# Designing a nanobody against a Bacillales phosphoesterase

The target is a phosphoesterase from Bacillales, or possibly one domain of it: MKIIVMSDSHGDQETVKAVSSLSGDATFHCGDSELSFDDPLLENIHTVRGNCDLDSRFPSSVLVEVGNKKVLAVHGHEHDVKRSLMMLYYTAKEQGADIVLFGHSHLYGAEMKDSILFLNPGSTRRPRGGREATYAVIEWDETVRVSFCNIKGELVDSVEMKNLL

The starting nanobody, numbered sequentially along its chain, is: QVQLQESGGGLVQAGGSLRLSCAAAGRTVDDYNMGWFRQAPGKEREFVGTMGKGGSWRYYADSVKGRFIISRDNAKNTVYLQMNSLKPEDTAVYYCAAAKVNRYPPSSYDYWGQGTQVTVSS

Modelled complex:
């Protein structure tokens, strides 16, 4: 299984178009797209509402079953993710999520806690912490591989999480 | 053009289970996002759940998640809605629908079945 994850594109339509054209089993946008809910660029993307999104038709969260994994996507602004992942962790446990996607901080990263993968793809437009603009690719079969790519599609960072089924 | 026909509706007691079928003709279900919707008397048609193109993902409304399961049989060109732990508030006409785009409202779906009645008695 393979999912494509982006976030915090802040009106950058060209990058959303490019990332959404990538091949995967599902594609997620973790919010602050600043696009209309019916924008054609979002037609095949599971998109949540961020704090900068004016269109209230976007859901605040989605729990999507991809293969045999439950993928929770939120923006993170209501979960205090800039300070800690504790609120998001309890939300993930309550919903039975295996993978949690979030944004808001514009800092890409991946960590495993209690067999739950927490991933921020970074921002496609306004990265923080001196990092590049990024999106993420998560692949799993017997192991889990996370790839962070710049907006040109070049690998920036990767993590492989062995012994996870 | 895909043609959709629901079946499997009926009367069931609260706590019971029922499986709906959506048989497709003209096009394969694999090429569409396949959705289930329901309409209770006096209410607007509401989203129940969807299965993505190729069957790689499933998404459910909060009111039914954990109780309802969407599945498919490509050999029969059919999508199923397994409804468990049924409640009186699940009483509605159930529709299957097909869309080329991944959006959740009924207005995003291009092709619709005729509907099948599900009645859950207390």
């Amino acid at each position: 299984m393979k999912i494509i994850v982006m976030s915090d594109s802040h009106g950058d339509q060209e990058t959303v178009k490019a990332v959404s054209s990538l091949s995967g089993d599902a594609t997620f946008h973790c919010g602050d797209s600043e696009l209309s809910f019916d924008d054609p660029l979002l037609e095949n993307i599971h998109t949540v509402r961020g704090n900068c999104d004016l269109d209230s038709r976007f859901p605040s969260s989605v729990l999507v079953e991809v293969g045999n994994k439950k993928v929770l996507a939120v923006h993170g602004h209501e979960h205090d993710v800039k300070r800690s992942l504790m609120m998001l962790y309890y939300t993930a446990k309550e919903q039975g999520a295996d993978i949690v996607l979030f944004g808001h901080s514009h800092l890409y990263g991946a960590e495993m806690k209690d067999s739950i993968l927490f991933l921020n793809p970074g921002s496609t437009r306004r990265p923080r912490g001196g990092r590049e603009a990024t999106y993420a690719v998560i692949e799993w079969d017997e192991t889990v591989r996370v790839s962070f790519c710049n907006i040109k599609g070049e690998l920036v960072d990767s993590v492989e999480m062995k012994n996870l089924l | 053009q895909v043609q959709l026909q629901e079946s499997g509706g009926g009367l069931v007691q609260a706590g019971g289970s029922l499986r709906l079928s959506c048989a497709a003709a003209g096009r394969t279900v694999d090429d569409y996002n396949m959705g289930w919707f329901r309409q209770a008397p006096g209410k607007e048609r509401e989203f129940v759940g969807t299965m993505g193109k190729g069957g790689s993902w499933r998404y459910y409304a909060d009111s039914v998640k954990g109780r309802f399961i969407i599945s498919r049989d490509n050999a029969k060109n059919t999508v199923y809605l397994q409804m468990n732990s049924l409640k009186p508030e699940d009483t509605a006409v159930y529709y299957c629908a097909a869309a080329k785009v991944n959006r959740y409202p009924p207005s995003s779906y291009d092709y619709w079945g005729q509907g099948t009645q599900v009645t859950v008695s207390s």

All structures and outcomes here are computed rather than measured, with the effect of each sequence change inferred from how a predictive model rates the interface.

1. The first step changes arginine 103 to isoleucine in the binder's CDR3 loop. Predicted binding is greatly reduced. Arg103 hydrogen-bonds to the backbone of a target loop at Phe37, Asp38 and Asp39, and lies against Phe37 and Asp38. Isoleucine has no side-chain donors to offer that backbone, which probably explains why the variant cannot be placed reliably on the target. The starting design remains the reference, the best design so far.

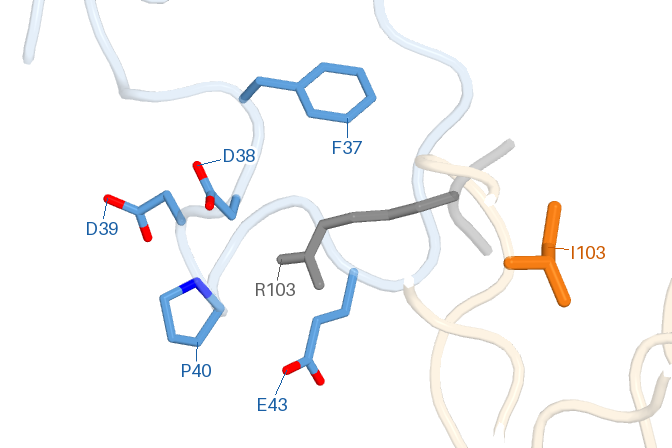
Arginine 103 to isoleucine, overlaid on the reference pose near target Phe37, Asp38 and Asp39, with the old side chain gray, the new one orange and target residues blue. The close-ups each come from a single predicted structure, whose polar contacts are dashed; the text follows the consensus of the predictions, so the two can differ.

2. Changing valine 101 to tryptophan, also in CDR3, sharply reduces predicted binding. Val101 rests against Glu43 in a target helix, whereas the tryptophan variant has no dependable pose. A plausible reading is that this spot has room for a small side chain but not for an indole ring. Valine stays.

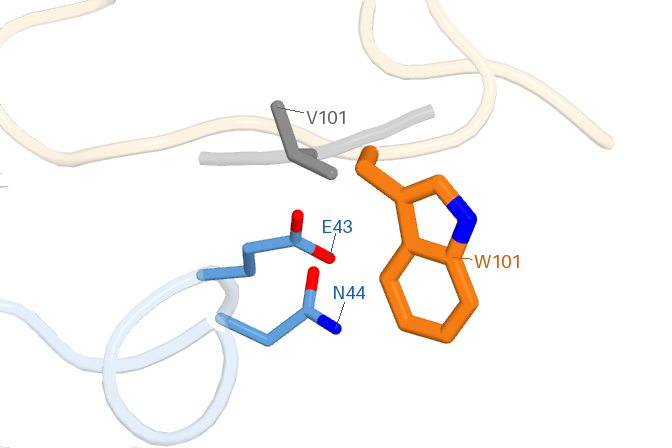
Valine 101 to tryptophan, beside target Glu43 and Asn44.

3. Next comes arginine 103 to threonine, and predicted binding is again much reduced. The model finds no convincing arrangement of the two proteins. Threonine can donate a hydrogen bond, but it is uncharged and probably too short to span the target backbone from Phe37 to Asp39. Polarity alone does not seem to be enough, and the reference is unchanged.

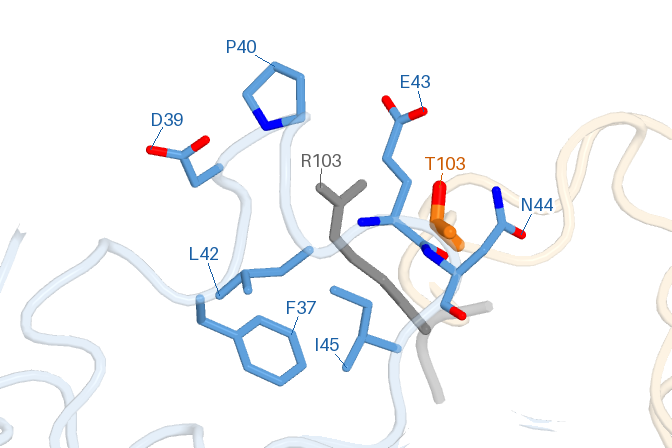
Threonine in place of arginine 103, overlaid on the reference pose near target Phe37, Asp39 and Glu43.

4. With arginine 103 to leucine, predicted binding is strongly reduced, and the pose is once more uncertain. Leucine might in principle pack against the target's Phe37, but it cannot supply arginine's hydrogen bonds. Together, the replacements at this position suggest that the loop favors a long side chain ending in a positively charged donor group. Arg103 is kept.

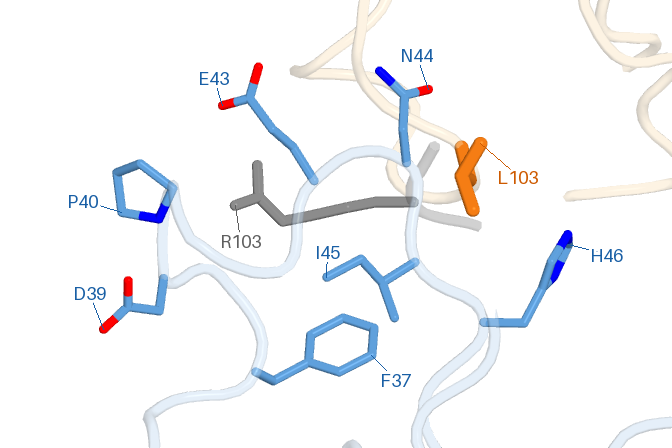
Arginine 103 to leucine, with target Phe37, Asp39 and Glu43 among the surrounding residues.

5. This step changes proline 105 to valine in CDR3. Predicted binding is improved. Pro105 packs against the target's Phe37, while Val105 makes no consistent target contact in this model. Nearby, the binder's Tyr104 gains packing against target His46, and the binder's Asn102 loses its hydrogen bond to that histidine. The benefit may be indirect: removing proline's backbone constraint could let the loop settle differently. This variant becomes the reference.

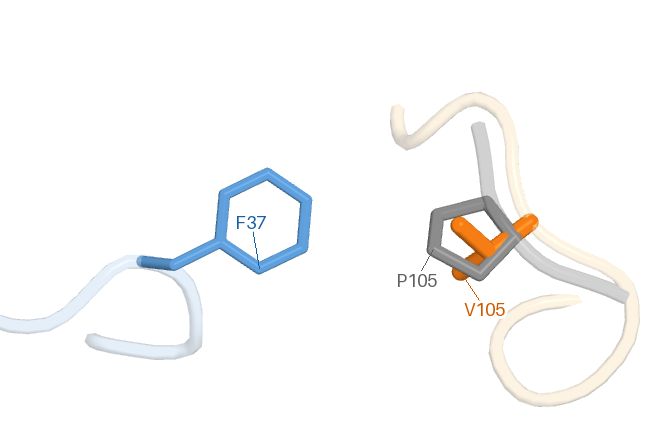
Proline 105 to valine, next to target Phe37.

6. Two replacements come together, tyrosine 59 to isoleucine in CDR2 and serine 108 to alanine in CDR3, and they improve predicted binding. On a target strand, Tyr59 touches Val62 and Leu63, whereas Ile59 touches Val62 and Val64. A branched hydrocarbon side chain is a reasonable partner for these valines. Binder position 108 has no persistent target contact before or after, and the binder's Asn102 recovers its hydrogen bond to target His46. Neither replacement is tested alone, so the gain belongs to the pair. Both are carried forward.

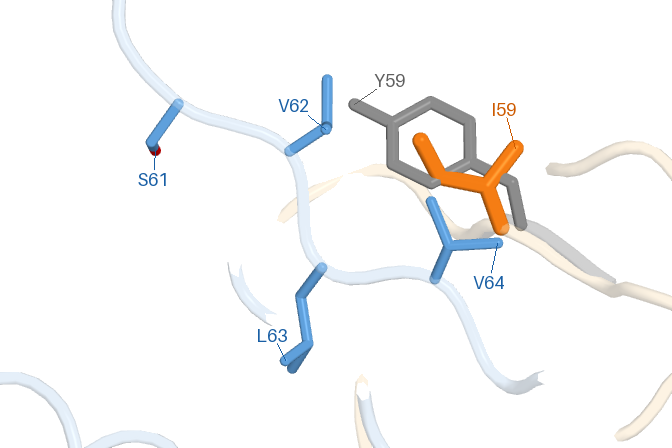
Tyrosine 59 to isoleucine, alongside target Val62, Leu63 and Val64.

7. Isoleucine 59 to valine is paired with asparagine 102 to arginine in CDR3. The result is a large reduction in predicted binding. The shorter Val59 retains target Val64 but loses Val62. Arg102 keeps the backbone-to-backbone hydrogen bond with target Glu43 and gives up the bond to His46, instead bonding to the backbone of Ile45 and packing on Ile45 and His46. Its neighbors lose contacts: Arg103 its bond to target Phe37, Tyr104 its packing on His46, and Val105 the packing on Phe37 that it shows in the reference. The long arginine may displace CDR3, though the valine could also contribute. Neither is kept.

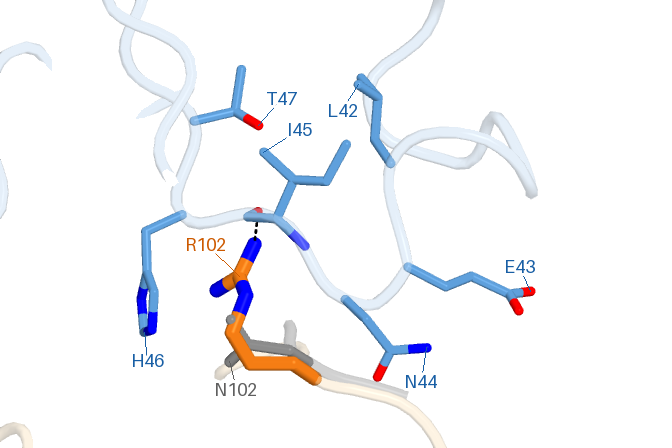
Asparagine 102 to arginine, with target Glu43, Ile45 and His46.

8. Here the replacements are tryptophan 57 to arginine in CDR2 and arginine 103 to asparagine. Predicted binding is heavily reduced. Trp57 covers a largely nonpolar target patch formed by Ala26, His46, Val64 and Val66, an unpromising place for a charge. Asparagine at 103 lacks arginine's reach and charge. The variant has no trustworthy pose, and either replacement could be responsible. The reference stands.

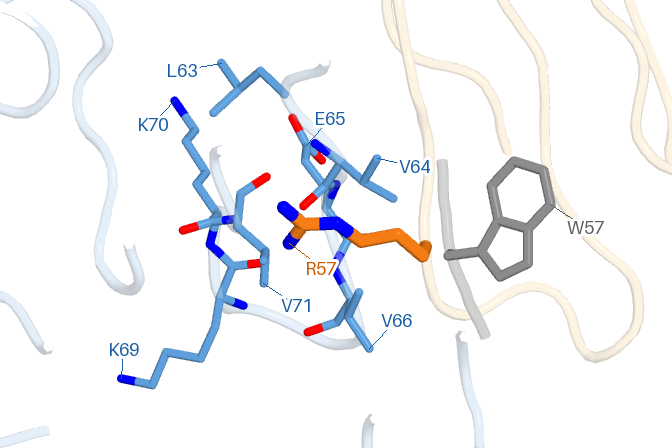
Tryptophan 57 to arginine, overlaid on the reference pose near target Val64, Glu65 and Val66.

9. For tyrosine 104 to histidine, predicted binding is essentially unchanged. Tyr104 hydrogen-bonds to target His46 and packs against His46 and Val62, while His104 holds no stable contact. The binder's Ile59 also loses target Val64, and its Val105 loses Phe37. The contacts do not explain why these losses cost so little. With no clear gain, the reference keeps tyrosine.

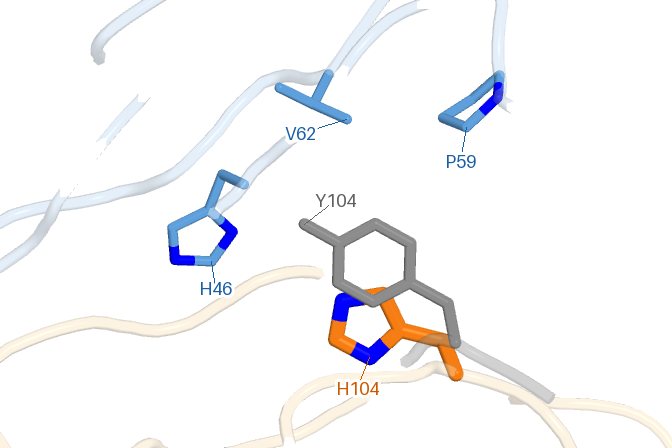
Tyrosine 104 to histidine, near target His46, Pro59 and Val62.

10. Asparagine 102 to threonine, combined with arginine 103 to tyrosine, leaves predicted binding far below that of the reference. No reliable pose emerges. Asn102 bonds to target Glu43 and His46, and Arg103 to the loop from Phe37 to Asp39, so both contact sites are altered at once. The earlier single replacements make the loss of arginine a likely cause, and the effect of threonine remains unknown. Both are dropped.

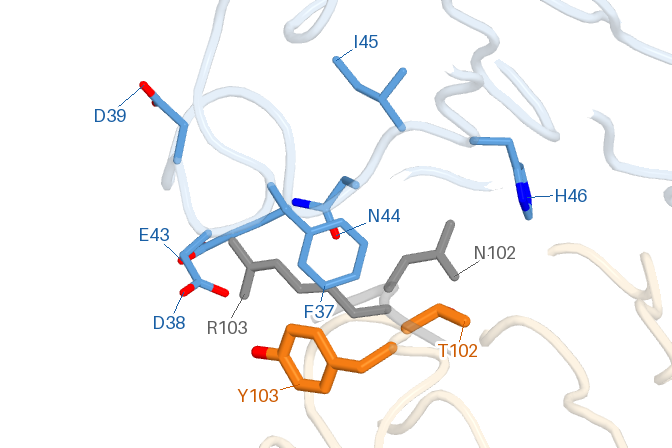
Asparagine 102 to threonine and arginine 103 to tyrosine, overlaid on the reference pose near target Phe37, Asp38, Glu43 and His46.

11. The next replacement is asparagine 102 to isoleucine, and predicted binding is improved. The backbone hydrogen bond to target Glu43 survives, as it needs no particular side chain. The bond to His46 gives way to packing against Asn44, Ile45 and His46. Filling this part of the target loop with a nonpolar group appears to be worth more than the polar contact, even though the binder's Trp57 no longer touches target Ala26. Ile102 joins the reference.

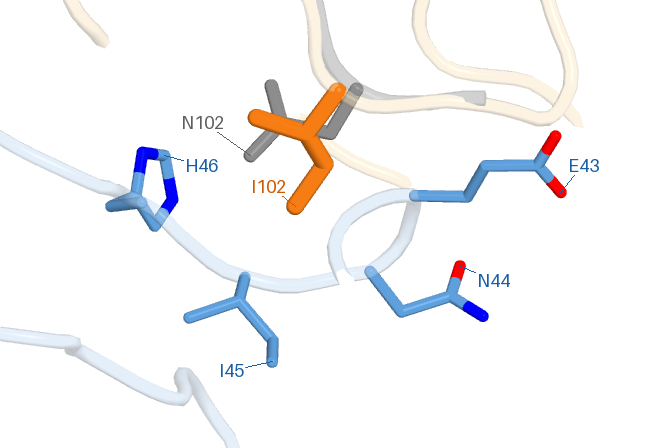
Asparagine 102 to isoleucine, beside target Glu43, Asn44, Ile45 and His46.

12. Isoleucine 102 to glycine and tyrosine 104 to phenylalanine together reduce predicted binding severely. Glycine removes the side chain that packs from target Asn44 to His46, and it may loosen CDR3. Phenylalanine keeps a ring like the one lying against target His46, Pro59 and Val62, but lacks the hydroxyl for hydrogen bonding. The pose is uncertain, and the two effects cannot be separated. The reference is retained.

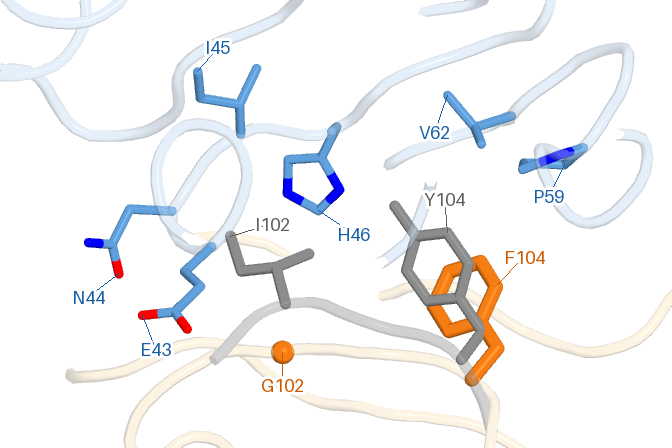
Isoleucine 102 to glycine and tyrosine 104 to phenylalanine, overlaid on the reference pose near target Asn44, His46, Pro59 and Val62.

13. This step combines tryptophan 57 to serine with isoleucine 102 to valine. Predicted binding is greatly reduced. Ser57 only grazes the target surface around His46, Val64 and Val66 that tryptophan covers. Val102 still packs on target Asn44 and His46, but loses Ile45 and the backbone bond to Glu43. The binder's Arg103 also loses its contacts with target Asp38 and Asp39. New contacts, from binder Lys53 to target Asn44 and from binder Tyr60 to target Glu65, do not compensate. Shrinking both side chains may let the nanobody shift, and neither replacement is adopted.

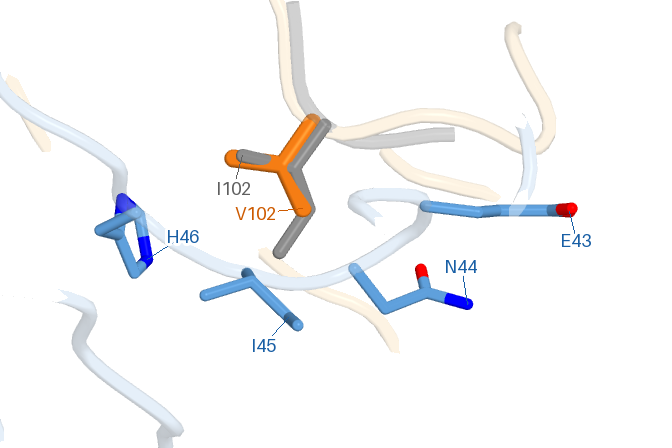
Isoleucine 102 to valine, with target Glu43, Asn44, Ile45 and His46.

14. On changing tyrosine 104 to glycine, predicted binding is drastically reduced. The ring that meets target His46, Pro59 and Val62 is gone, and the model cannot settle on a pose. Since histidine is tolerated here without lasting contacts, tyrosine's particular interactions are unlikely to be the whole explanation. A ring may help shape CDR3, or glycine may make the loop too flexible. Tyr104 stays.

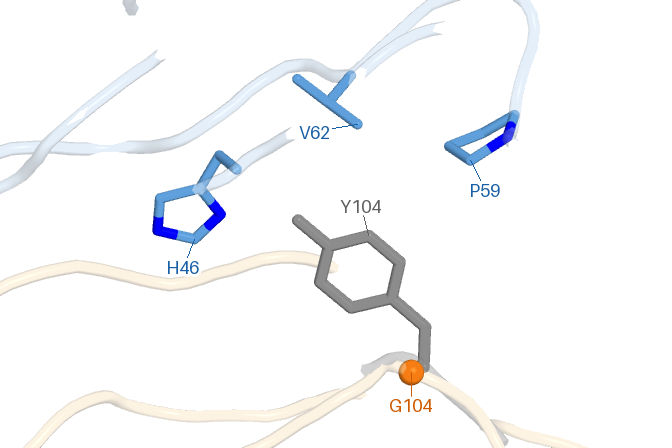
Glycine in place of tyrosine 104, overlaid on the reference pose near target His46, Pro59 and Val62.

15. With isoleucine 102 to leucine, predicted binding is reduced, although less steeply than in the preceding step. Leu102 makes the same backbone bond to target Glu43 and packs against the same Asn44, Ile45 and His46, so the contacts do not account for the difference. Isoleucine branches closer to the backbone, which may give a better fit or a steadier loop. The reference keeps Ile102.

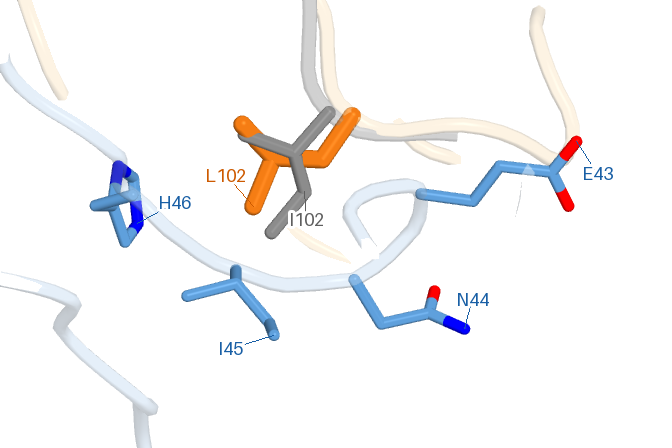
Isoleucine 102 to leucine, beside target Glu43, Asn44, Ile45 and His46.

The best design overall is the one from step 11. It carries tyrosine 59 to isoleucine, asparagine 102 to isoleucine, proline 105 to valine and serine 108 to alanine. Its interface is modelled with confidence, and its predicted binding is greatly improved over the start.

Its sequence is: QVQLQESGGGLVQAGGSLRLSCAAAGRTVDDYNMGWFRQAPGKEREFVGTMGKGGSWRIYADSVKGRFIISRDNAKNTVYLQMNSLKPEDTAVYYCAAAKVIRYVPSAYDYWGQGTQVTVSS

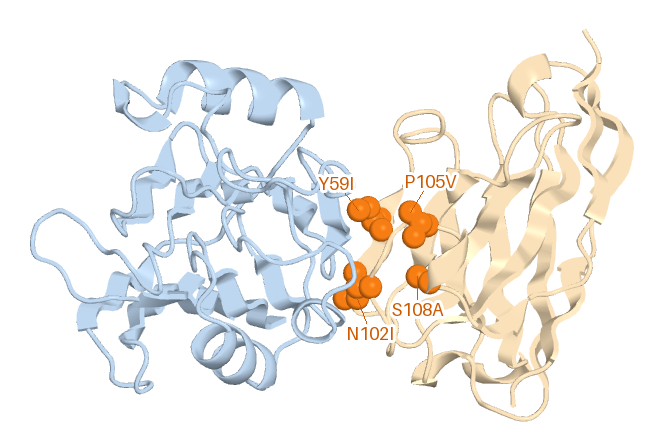
The whole final complex, with the target pale blue, the binder pale orange and the side chains that differ from the start shown as orange spheres.

The predictions favor a binder that holds this target with both CDR3 and CDR2. In CDR3, they favor arginine at 103 for the target backbone from Phe37 to Asp39, and isoleucine at 102 against Asn44, Ile45 and His46. Position 101 suits a small side chain such as valine beside target Glu43. Position 104 suits a ring near target His46, Pro59 and Val62, with tyrosine and histidine about equal. Valine is preferred to proline at 105, and it touches target Phe37 in the final model.

In CDR2, the favored design keeps Trp57 over target His46, Val64 and Val66, although this residue is only ever replaced alongside another. It places Ile59 against target Val62, a choice supported jointly with Ala108. Binder Ser56 and Arg58 form backbone hydrogen bonds with target Gly67 and Glu65 respectively, Ser56 also bonds to target Asp25, and framework Lys65 bonds to target Gln95. These contacts persist from the start, but no step tests them.

Above all, the predictions argue against replacing Arg103, putting tryptophan at 101 or putting glycine at 104. They also disfavor leucine at 102 and, on the weaker evidence of paired replacements, a small or charged side chain at 57.